Designing an antibody against a Rhizobium BON domain

This site on a BON domain-containing protein from Rhizobium mixes exposed aromatic rings with acidic side chains and open stretches of backbone. An antibody Fv has to cover the greasy parts while giving the polar groups partners to replace the water they lose. All structures and binding changes here are computational predictions, not laboratory observations.

Target sequence: MSVDRKDLGVVARAATALPEAADIESAVYDALACAADIDPTYIFVSAHGAEITLSGWVSGRAEISKAAEVAQQTRGVQKVRNELSQTL

Starting design: VH: EVQLVESGGGLVQPGRSLRLSCTASGFTFSKYYMDWVRQAPGKGLEWVAEIRRMKKGYHTEYAESVKGRFTISRDDSKSIVYLQMNSLRTEDTALYYCTRTPRPGVATRNRLYMDVWGKGTTVTVSS VL: DIQMTQSPSSVSASVGDRVTITCRASQSFEFLFNWYQQKPGKAPKLLIYKASKLESGVPSRFSGSGSGTDFTLTISSLQPEDFASYFCQQEYPTTTTFGGGTKVEME

Modelled complex:
């Protein structure tokens, strides 16, 4: 039983196919940009398969864990490596 | 279509004040970080100040050389960024550029560079 | 705080020459490392962002490379319109630093 690509008629529906690393990367950037409690300006997202690495800086300690949570909840993400630092 | 136009420069004596303005058009001003960068005659570029957008509490940062003397501010309803320059010194003499940093956005990568520059306004501080 | 050393401060070159400009940052982050071109009397223009990515409309003769503390801008075959000053930039959350600049002049 295979998934018919016609059922995915909208290109933006990545939930039923394992997306490319670049697609996952963009989806995580979009999710961070929409998050209410995060300034994503200095957050950099790198994808290797379904593993996401977050690097760079955030201003609040709570943003470190919040950013990882947002990335983990993004479709296609299986693992998040959290390398964010807090600025002073 | 996208434009930044600086004004308010001039000749002033040391110790005096000036306020620079930068009027923005052609884009949604309130969603961008804005900066001032200066260039002394025949010299390189020196970053001066940055102001973030309302969603980030209008957070500001300053170069050490101007901290305590200069204040950056913005009026989103008028699409203007200001630089209040107090206690001016001769070493503040420069062409002052207003710049825009691309906003983080849906389906875009963070691009932290100054993508739009004005033509600048000249500040000369001399006796 | 952050130190940025750009070299050479000037170079005399001819059309067709390969020109290499170097910046060293005391601490660097390649995703926030940029190169700008400035022609006389004009505002700077972005050439390269994220150390190696060409801005739209920038000719392919320009390239950027580097990571860690050392970054280079290369012009593979200098054209008449490339005589200008070039600046590297490293951005951090609390500050932004430009290199001192490199003036590329006609020999």
């Amino acid at each position: 039983m295979s998934v018919d690509r016609k059922d995915l008629g909208v290109v933006a529906r990545a939930a039923t196919a394992l997306p490319e690393a670049a697609d996952i990367e963009s989806a995580v950037y979009d999710a961070l940009a929409c998050a209410a409690d995060i300034d994503p300006t200095y957050i950099f997202v790198s994808a290797h398969g379904a593993e996401i690495t977050l690097s760079g800086w955030v201003s609040g300690r709570a943003e470190i864990s919040k950013a990882a949570e947002v990335a983990q909840q993004t479709r296609g993400v299986q693992k998040v490596r959290n390398e964010l630092s807090q600025t002073l | 279509e996208v434009q930044l136009v600086e004004s308010g420069g001039g000749l002033v004596q040391p110790g005096r004040s000036l306020r620079l303005s930068c009027t923005a058009s052609g884009f949604t001003f309130s969603k961008y970080y804005m900066d001032w960068v200066r260039q002394a005659p025949g010299k390189g570029l020196e970053w001066v100040a940055e102001i973030r957008r309302m969603k980030k509490g209008y957070h500001t940062e300053y170069a050490e050389s101007v901290k305590g003397r200069f204040t950056i501010s913005r009026d989103d309803s008028k699409s203007i960024v200001y630089l209040q320059m107090n206690s001016l010194r001769t070493e503040d003499t420069a062409l002052y550029y207003c710049t825009r940093t691309p906003r983080p956005g849906v389906a875009t990568r963070n691009r932290l560079y100054m993508d739009v520059w004005g033509k600048g306004t000249t500040v000369t501080v001399s006796s | 705080d952050i130190q940025m050393t750009q070299s050479p401060s000037s170079v005399s070159a001819s059309v067709g020459d390969r020109v290499t400009i170097t910046c060293r940052a005391s601490q660097s982050f390649e995703f926030l490392f940029n190169w700008y071109q400035q022609k006389p009397g004009k505002a700077p223009k972005l050439l390269i962002y994220k150390a190696s990515k060409l801005e739209s409309g920038v000719p392919s003769r320009f390239s950027g490379s580097g990571s860690g503390t050392d970054f280079t801008l290369t012009i593979s075959s200098l054209q008449p319109e490339d005589f200008a000053s070039y600046f590297c930039q490293q951005e951090y959350p609390t500050t932004t630093t430009f290199g001192g600049g490199t003036k590329v002049e006609m020999e």

Numbering runs sequentially along each chain. Antibody residues are marked VH or VL, and unmarked residues belong to the target. Each variant is compared with the baseline, the best design so far.

What does VH N110L do? The CDR-H3 asparagine lies against the target's Tyr29 and Phe44 and hydrogen-bonds to the backbone of Pro40, Thr41 and Ile43. Predicted affinity falls. The variant cannot be placed reliably, but a likely cause is that leucine, though similar in size, has no amide to make those bonds.

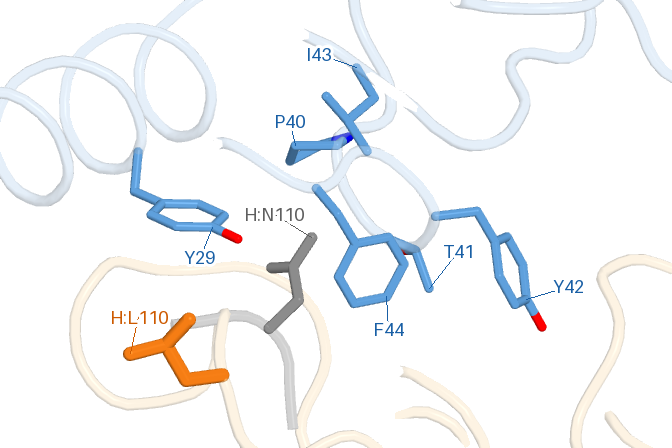
VH N110L overlaid on the earlier pose, with the old side chain gray, the new one orange, and target Tyr29 and Pro40 through Phe44 blue. Each close-up shows one of several predicted models, with close polar atoms joined by dashes; some don't hold up in repeat predictions, and the text doesn't count them.

How does VL F29P fare, replacing a CDR-L1 ring that rests on Phe44 and Trp57? It is predicted to diminish binding. No dependable pose emerges, though proline may both sacrifice aromatic contact and constrain the loop.

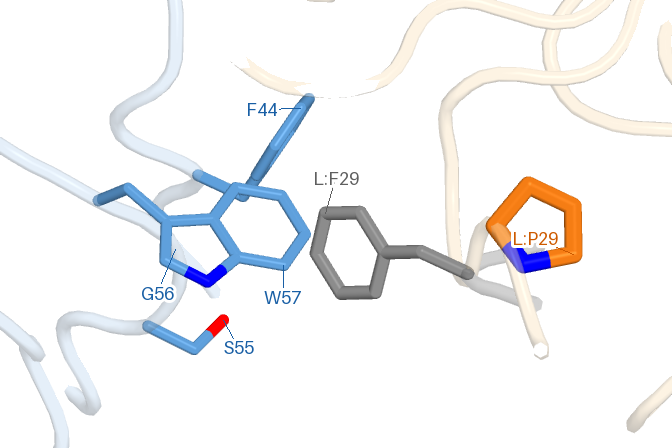
VL F29P beside target Phe44, Ser55, Gly56 and Trp57.

What about VL P93G, where a CDR-L3 proline meets Tyr42, Trp57 and Thr87? The mutation is predicted to be harmful. Its binding geometry is uncertain, but glycine plausibly gives up both the ring's nonpolar surface and its stiffness.

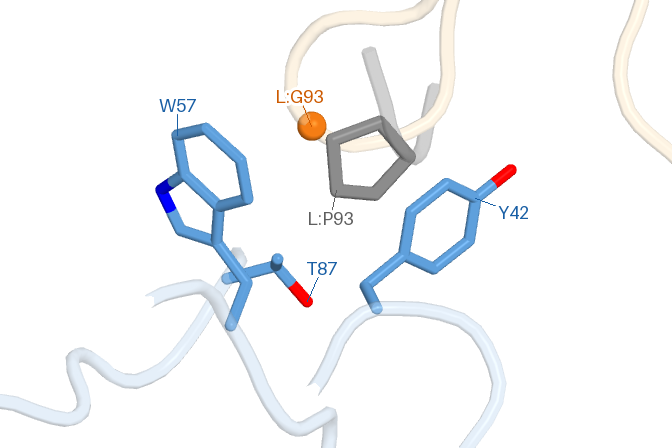
VL P93G overlaid on the earlier pose, with target Tyr42, Trp57 and Thr87.

What follows from the charge reversal VL E91K? This CDR-L3 glutamate touches Tyr42 and hydrogen-bonds to it. Predicted affinity rises, and the variant becomes the baseline. Lysine only grazes Tyr42, while VH Arg109 gains a salt bridge to Asp30, VH Val106 leaves Asp30 and VH Tyr33 loses its bond to Thr41. The benefit may come from a more positive antibody facing an acidic site.

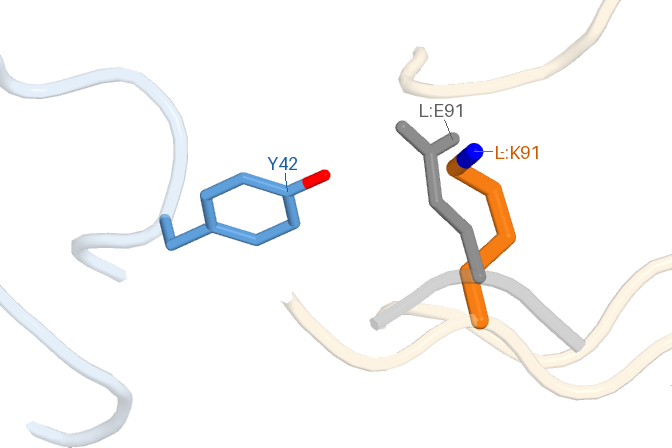
VL E91K beside target Tyr42.

How does VH K56N compare? The CDR-H2 lysine forms a salt bridge with Asp39 and a hydrogen bond with Ser59. Predicted affinity is about the same, so the baseline stays. Asparagine hydrogen-bonds to Asp39 and VH Tyr33 regains its bond to Thr41, perhaps offsetting the lost charge pair.

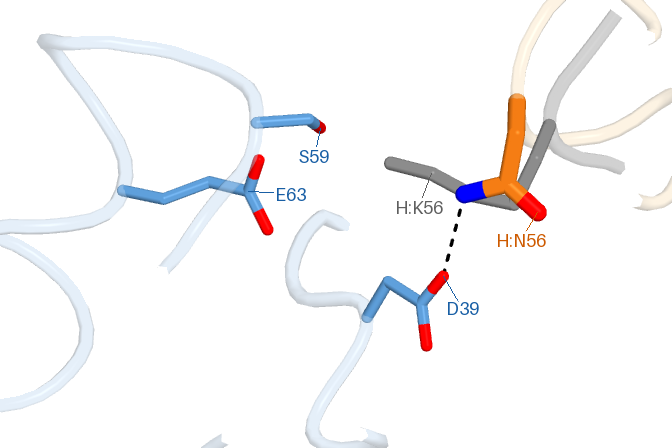
VH K56N with target Asp39, Ser59 and Glu63.

Does VH R109K make a difference? The CDR-H3 arginine bonds to Ser26, leans on Tyr29 and pairs with Asp30. The swap is predicted to be harmless, but brings no gain and is not kept. Lysine merely brushes Ser26, Tyr29 and Phe44, while VH Val106 returns to Asp30. The arginine's polar contacts apparently give little net benefit.

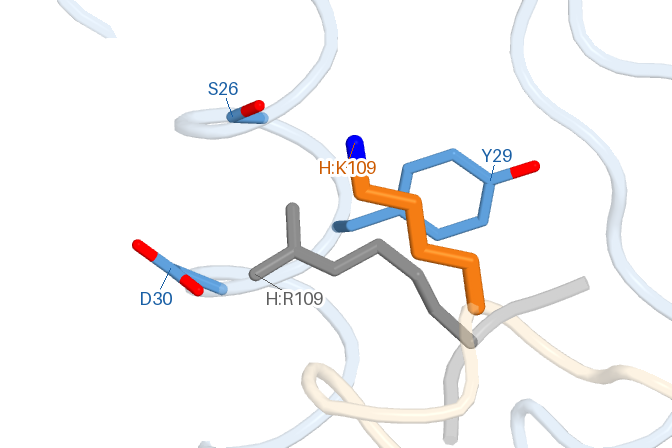
VH R109K with target Ser26, Tyr29 and Asp30.

What if VL P93L replaces the proline lying against Tyr42, Trp57 and Thr87? Predicted affinity decreases. Leucine retains only Trp57, and the salt bridge from VH Arg109 disappears, although VH Val106 reaches Asp30 and VL Leu32 reaches Trp57. Together with the glycine result, this suggests that proline's particular shape matters.

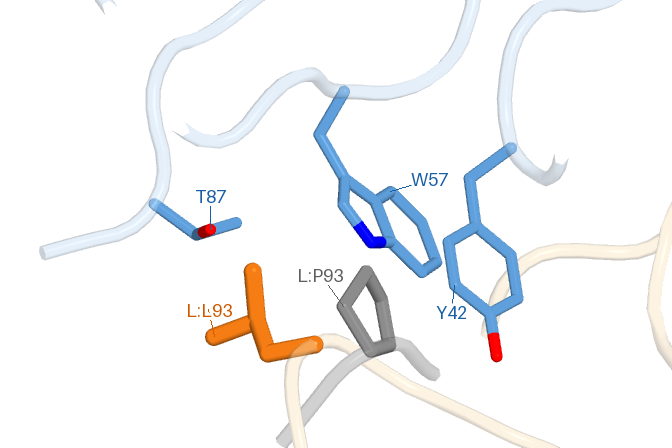
VL P93L with target Tyr42, Trp57 and Thr87.

What comes of VH A107G+R109G? In CDR-H3, the alanine has no steady partner, while the arginine engages Ser26, Tyr29 and Asp30. The pair is predicted to boost binding and joins the baseline. The backbone of VH Gly107 now hydrogen-bonds to Ser26 and Asp30, and VH Gly109 skims Tyr29. Shedding side chains may let the loop approach the target helix, though neither mutation can be credited alone.

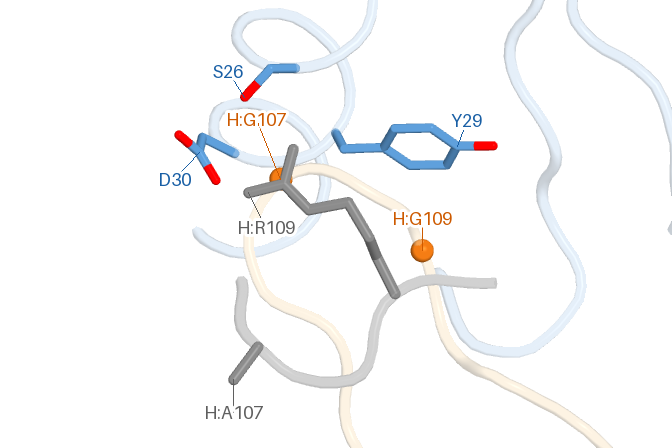
VH A107G+R109G with target Ser26, Tyr29 and Asp30.

What is the effect of VL F29M, where the ring now covers Phe44, Ser55, Gly56 and Trp57? Predicted affinity falls. Methionine keeps only Trp57, and the antibody shifts, with VH Arg52 taking over the Asp39 salt bridge from VH Lys56. As with proline, the loss of a broad, flat ring is a likely cause.

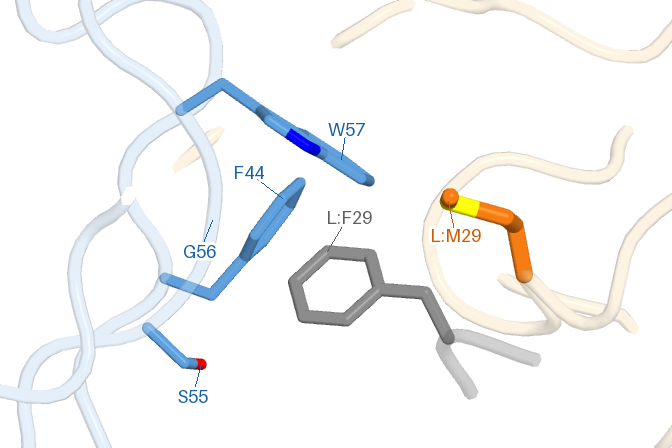
VL F29M with target Phe44, Ser55, Gly56 and Trp57.

And VH G109S, at a glycine that lightly touches Tyr29? Predicted affinity holds steady, and the baseline is unchanged. Serine makes the same faint contact, so this version of the loop seems to have room for a small side chain.

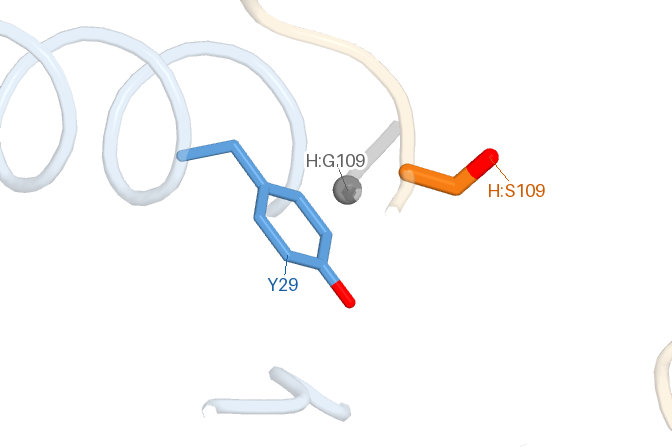
VH G109S beside target Tyr29.

What happens with VL Y92K, which replaces a CDR-L3 tyrosine resting on Trp57? It is predicted to be harmful. Lysine still lies against Trp57, so the contacts alone do not explain the result. A flexible, charged chain may simply cover the indole less well.

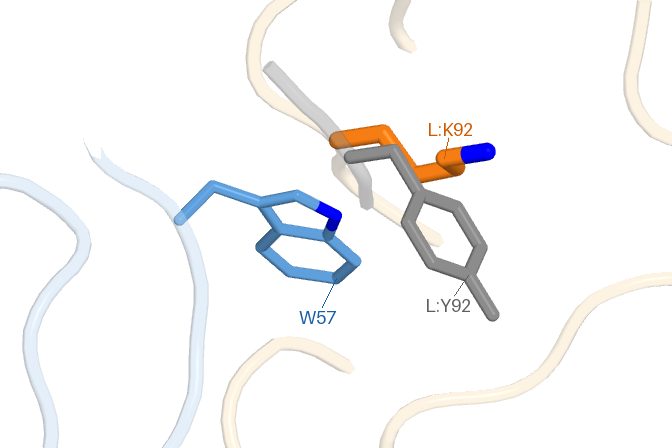
VL Y92K beside target Trp57.

Where does VH T108G lead, given that this CDR-H3 threonine only grazes Tyr29? Predicted affinity increases sharply, making this the baseline. The glycine has no steady contact, but the antibody repositions. VH Arg52 gains the Asp39 salt bridge and contact with Thr41, while VH Lys56 trades that bridge for a bond to the Leu32 backbone. VH Gly107 loses its bonds to Ser26 and Asp30. Glycine can adopt backbone angles that threonine cannot, which may let the whole interface settle differently.

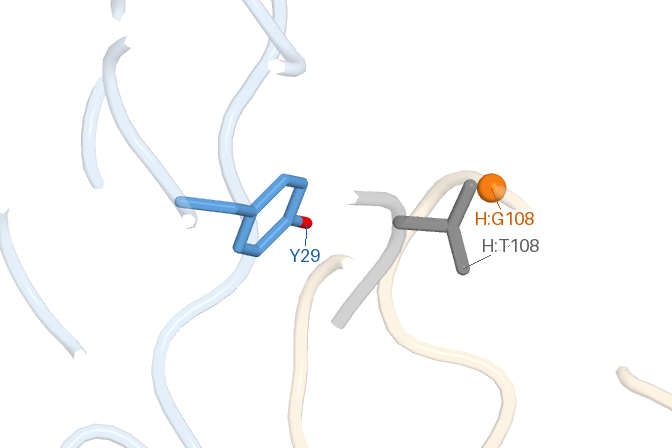
VH T108G beside target Tyr29.

How does VH Y33Q+G105S turn out? The CDR-H1 tyrosine presses on Thr41 and hydrogen-bonds to it, and the CDR-H3 glycine brushes Tyr29. Predicted affinity falls steeply. Glutamine scarcely reaches Thr41, serine finds no steady partner, and in the altered pose VH Lys56 loses its bonds to the Leu32 and Ala33 backbone. Either the missing ring or a less pliable loop could be responsible.

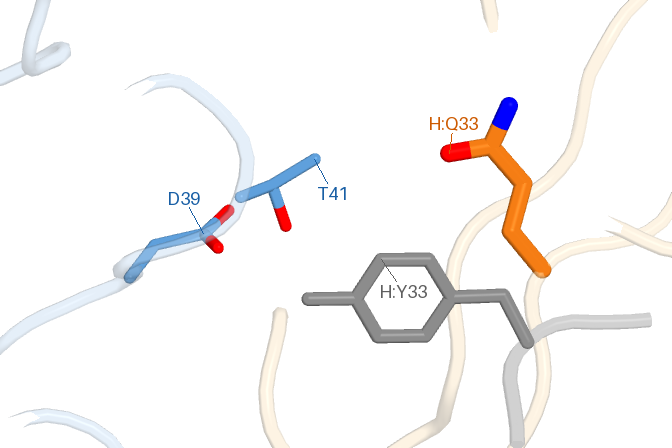
VH Y33Q with target Asp39 and Thr41.

What does VL F31D do to a design in which this CDR-L1 ring sits against Phe44? It is predicted to be harmless, though it is not adopted. Aspartate still contacts Phe44, suggesting that this position does not need an aromatic ring.

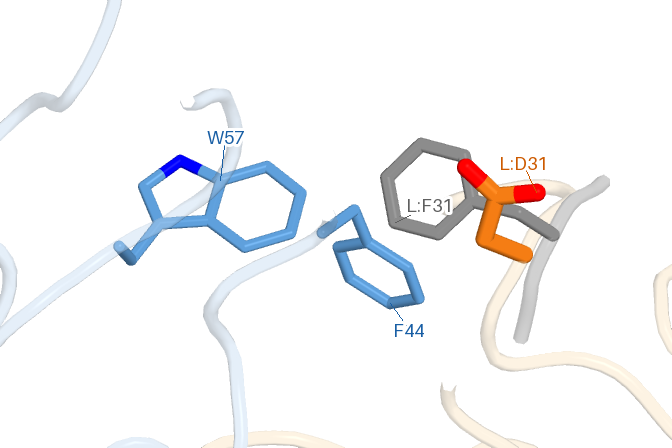
VL F31D with target Phe44 and Trp57.

What about VH P104L, at a CDR-H3 proline nestled among Tyr29, Pro40 and Thr41? It is predicted to diminish binding greatly. Leucine makes no lasting contact, the antibody moves, and VH Arg52 lets go of Thr41 and yields the Asp39 salt bridge to VH Lys56. The longer side chain probably cannot fit where the compact ring does.

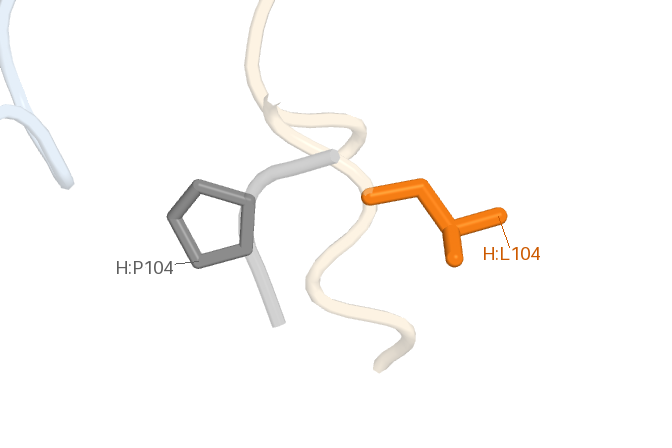
VH P104L, with the earlier antibody overlaid on the new pose and no target residue drawn.

Does VL Y92D change anything, now that the tyrosine's contact is a backbone hydrogen bond to Tyr42? Predicted affinity hardly moves, and the baseline stands. Aspartate preserves the bond, which needs no particular side chain. The contrast with lysine here could reflect either charge or the changed pose.

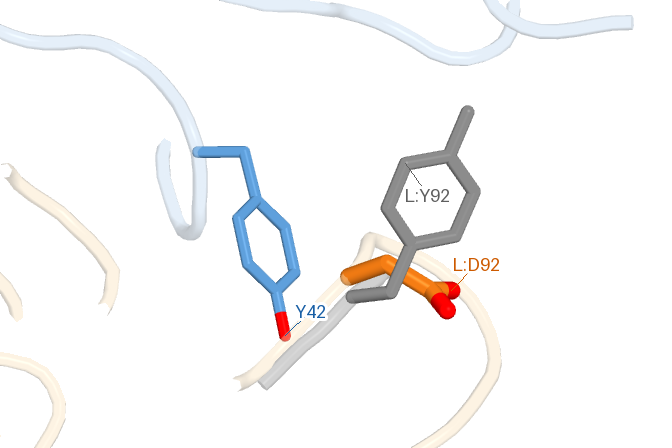
VL Y92D beside target Tyr42.

How does VH G109S behave next to VH Gly108, with the original glycine still just touching Tyr29? This time predicted affinity decreases. Serine's contact is equally faint and offers no explanation. The repositioned loop may now need a backbone shape that favors glycine.

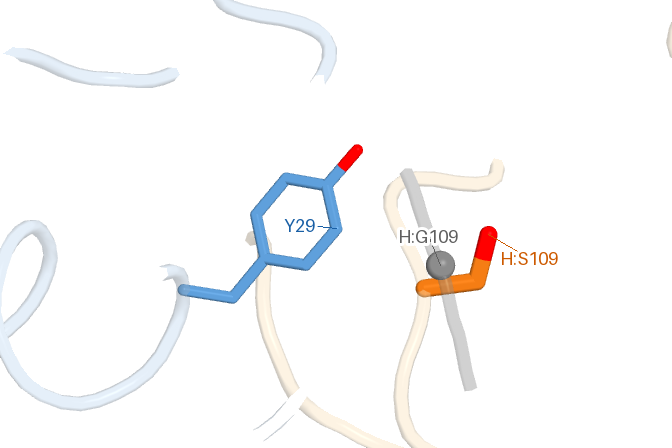
VH G109S near target Tyr29.

What results from VH P104V+L112N? Within CDR-H3, the proline contacts Tyr29, Pro40 and Thr41, and the leucine contacts Tyr42 and Phe44. Predicted affinity stays level, so the pair is not kept. Valine holds Tyr29 and Pro40, and asparagine bonds to the Thr41 backbone. As the pose shifts, VH Tyr33 engages Asp39 and VH Arg52 releases it. Compact valine may fit better than leucine at VH position 104, but compensation by the asparagine is also possible.

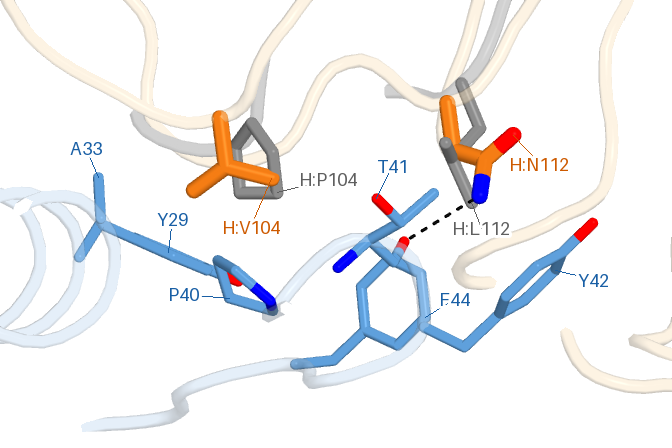
VH P104V+L112N with target Tyr29, Pro40, Thr41, Tyr42 and Phe44.

The best design overall carries VL E91K and VH A107G+T108G+R109G. Its predicted affinity is far above that of the starting design, and its interface is modelled with confidence.

Final design: VH: EVQLVESGGGLVQPGRSLRLSCTASGFTFSKYYMDWVRQAPGKGLEWVAEIRRMKKGYHTEYAESVKGRFTISRDDSKSIVYLQMNSLRTEDTALYYCTRTPRPGVGGGNRLYMDVWGKGTTVTVSS VL: DIQMTQSPSSVSASVGDRVTITCRASQSFEFLFNWYQQKPGKAPKLLIYKASKLESGVPSRFSGSGSGTDFTLTISSLQPEDFASYFCQQKYPTTTTFGGGTKVEME

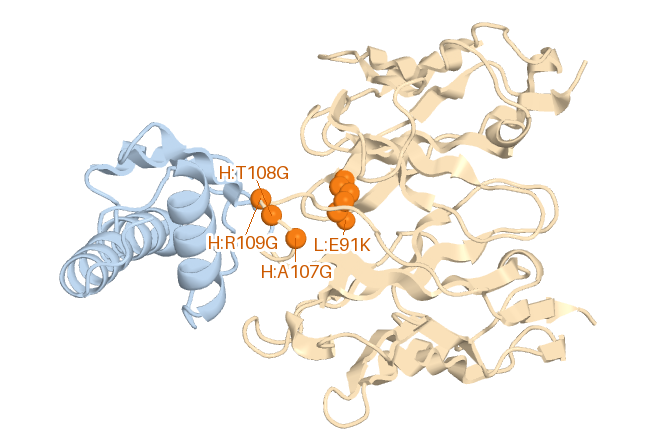
The whole final complex, with the target pale blue, the antibody pale orange and the side chains that differ from the start as orange spheres.

What, then, does this target want? The predictions favor polar side chains that meet its backbone: an amide at VH Asn110 for Thr41 and Ile43, and VH Lys56 for Leu32, Ala33, Ala35 and Ile38, although asparagine can replace that lysine in an earlier pose. Positive charge appears to suit the acidic patches, with VH Arg52 pairing with Asp39, VH Arg103 with Asp30, and lysine preferred to glutamate at VL position 91.

For packing, they favor a compact VH Pro104 against Tyr29, Pro40 and Thr41, an aromatic VL Phe29 on Trp57, VL Pro93 on Tyr42, and possibly VH Tyr33 on Thr41. VH Leu112 and VL Leu32 complete the cover over Tyr42 and Phe44. Glycines are favored at VH positions 107 to 109, probably for the loop shape they allow.

The predictions argue against leucine at VH positions 104 and 110, against replacing VL Phe29 or VL Pro93, and against lysine at VL position 92. Once the glycine run is in place, they disfavor even serine at VH position 109, so a mutation tolerated in one pose needs checking again in another.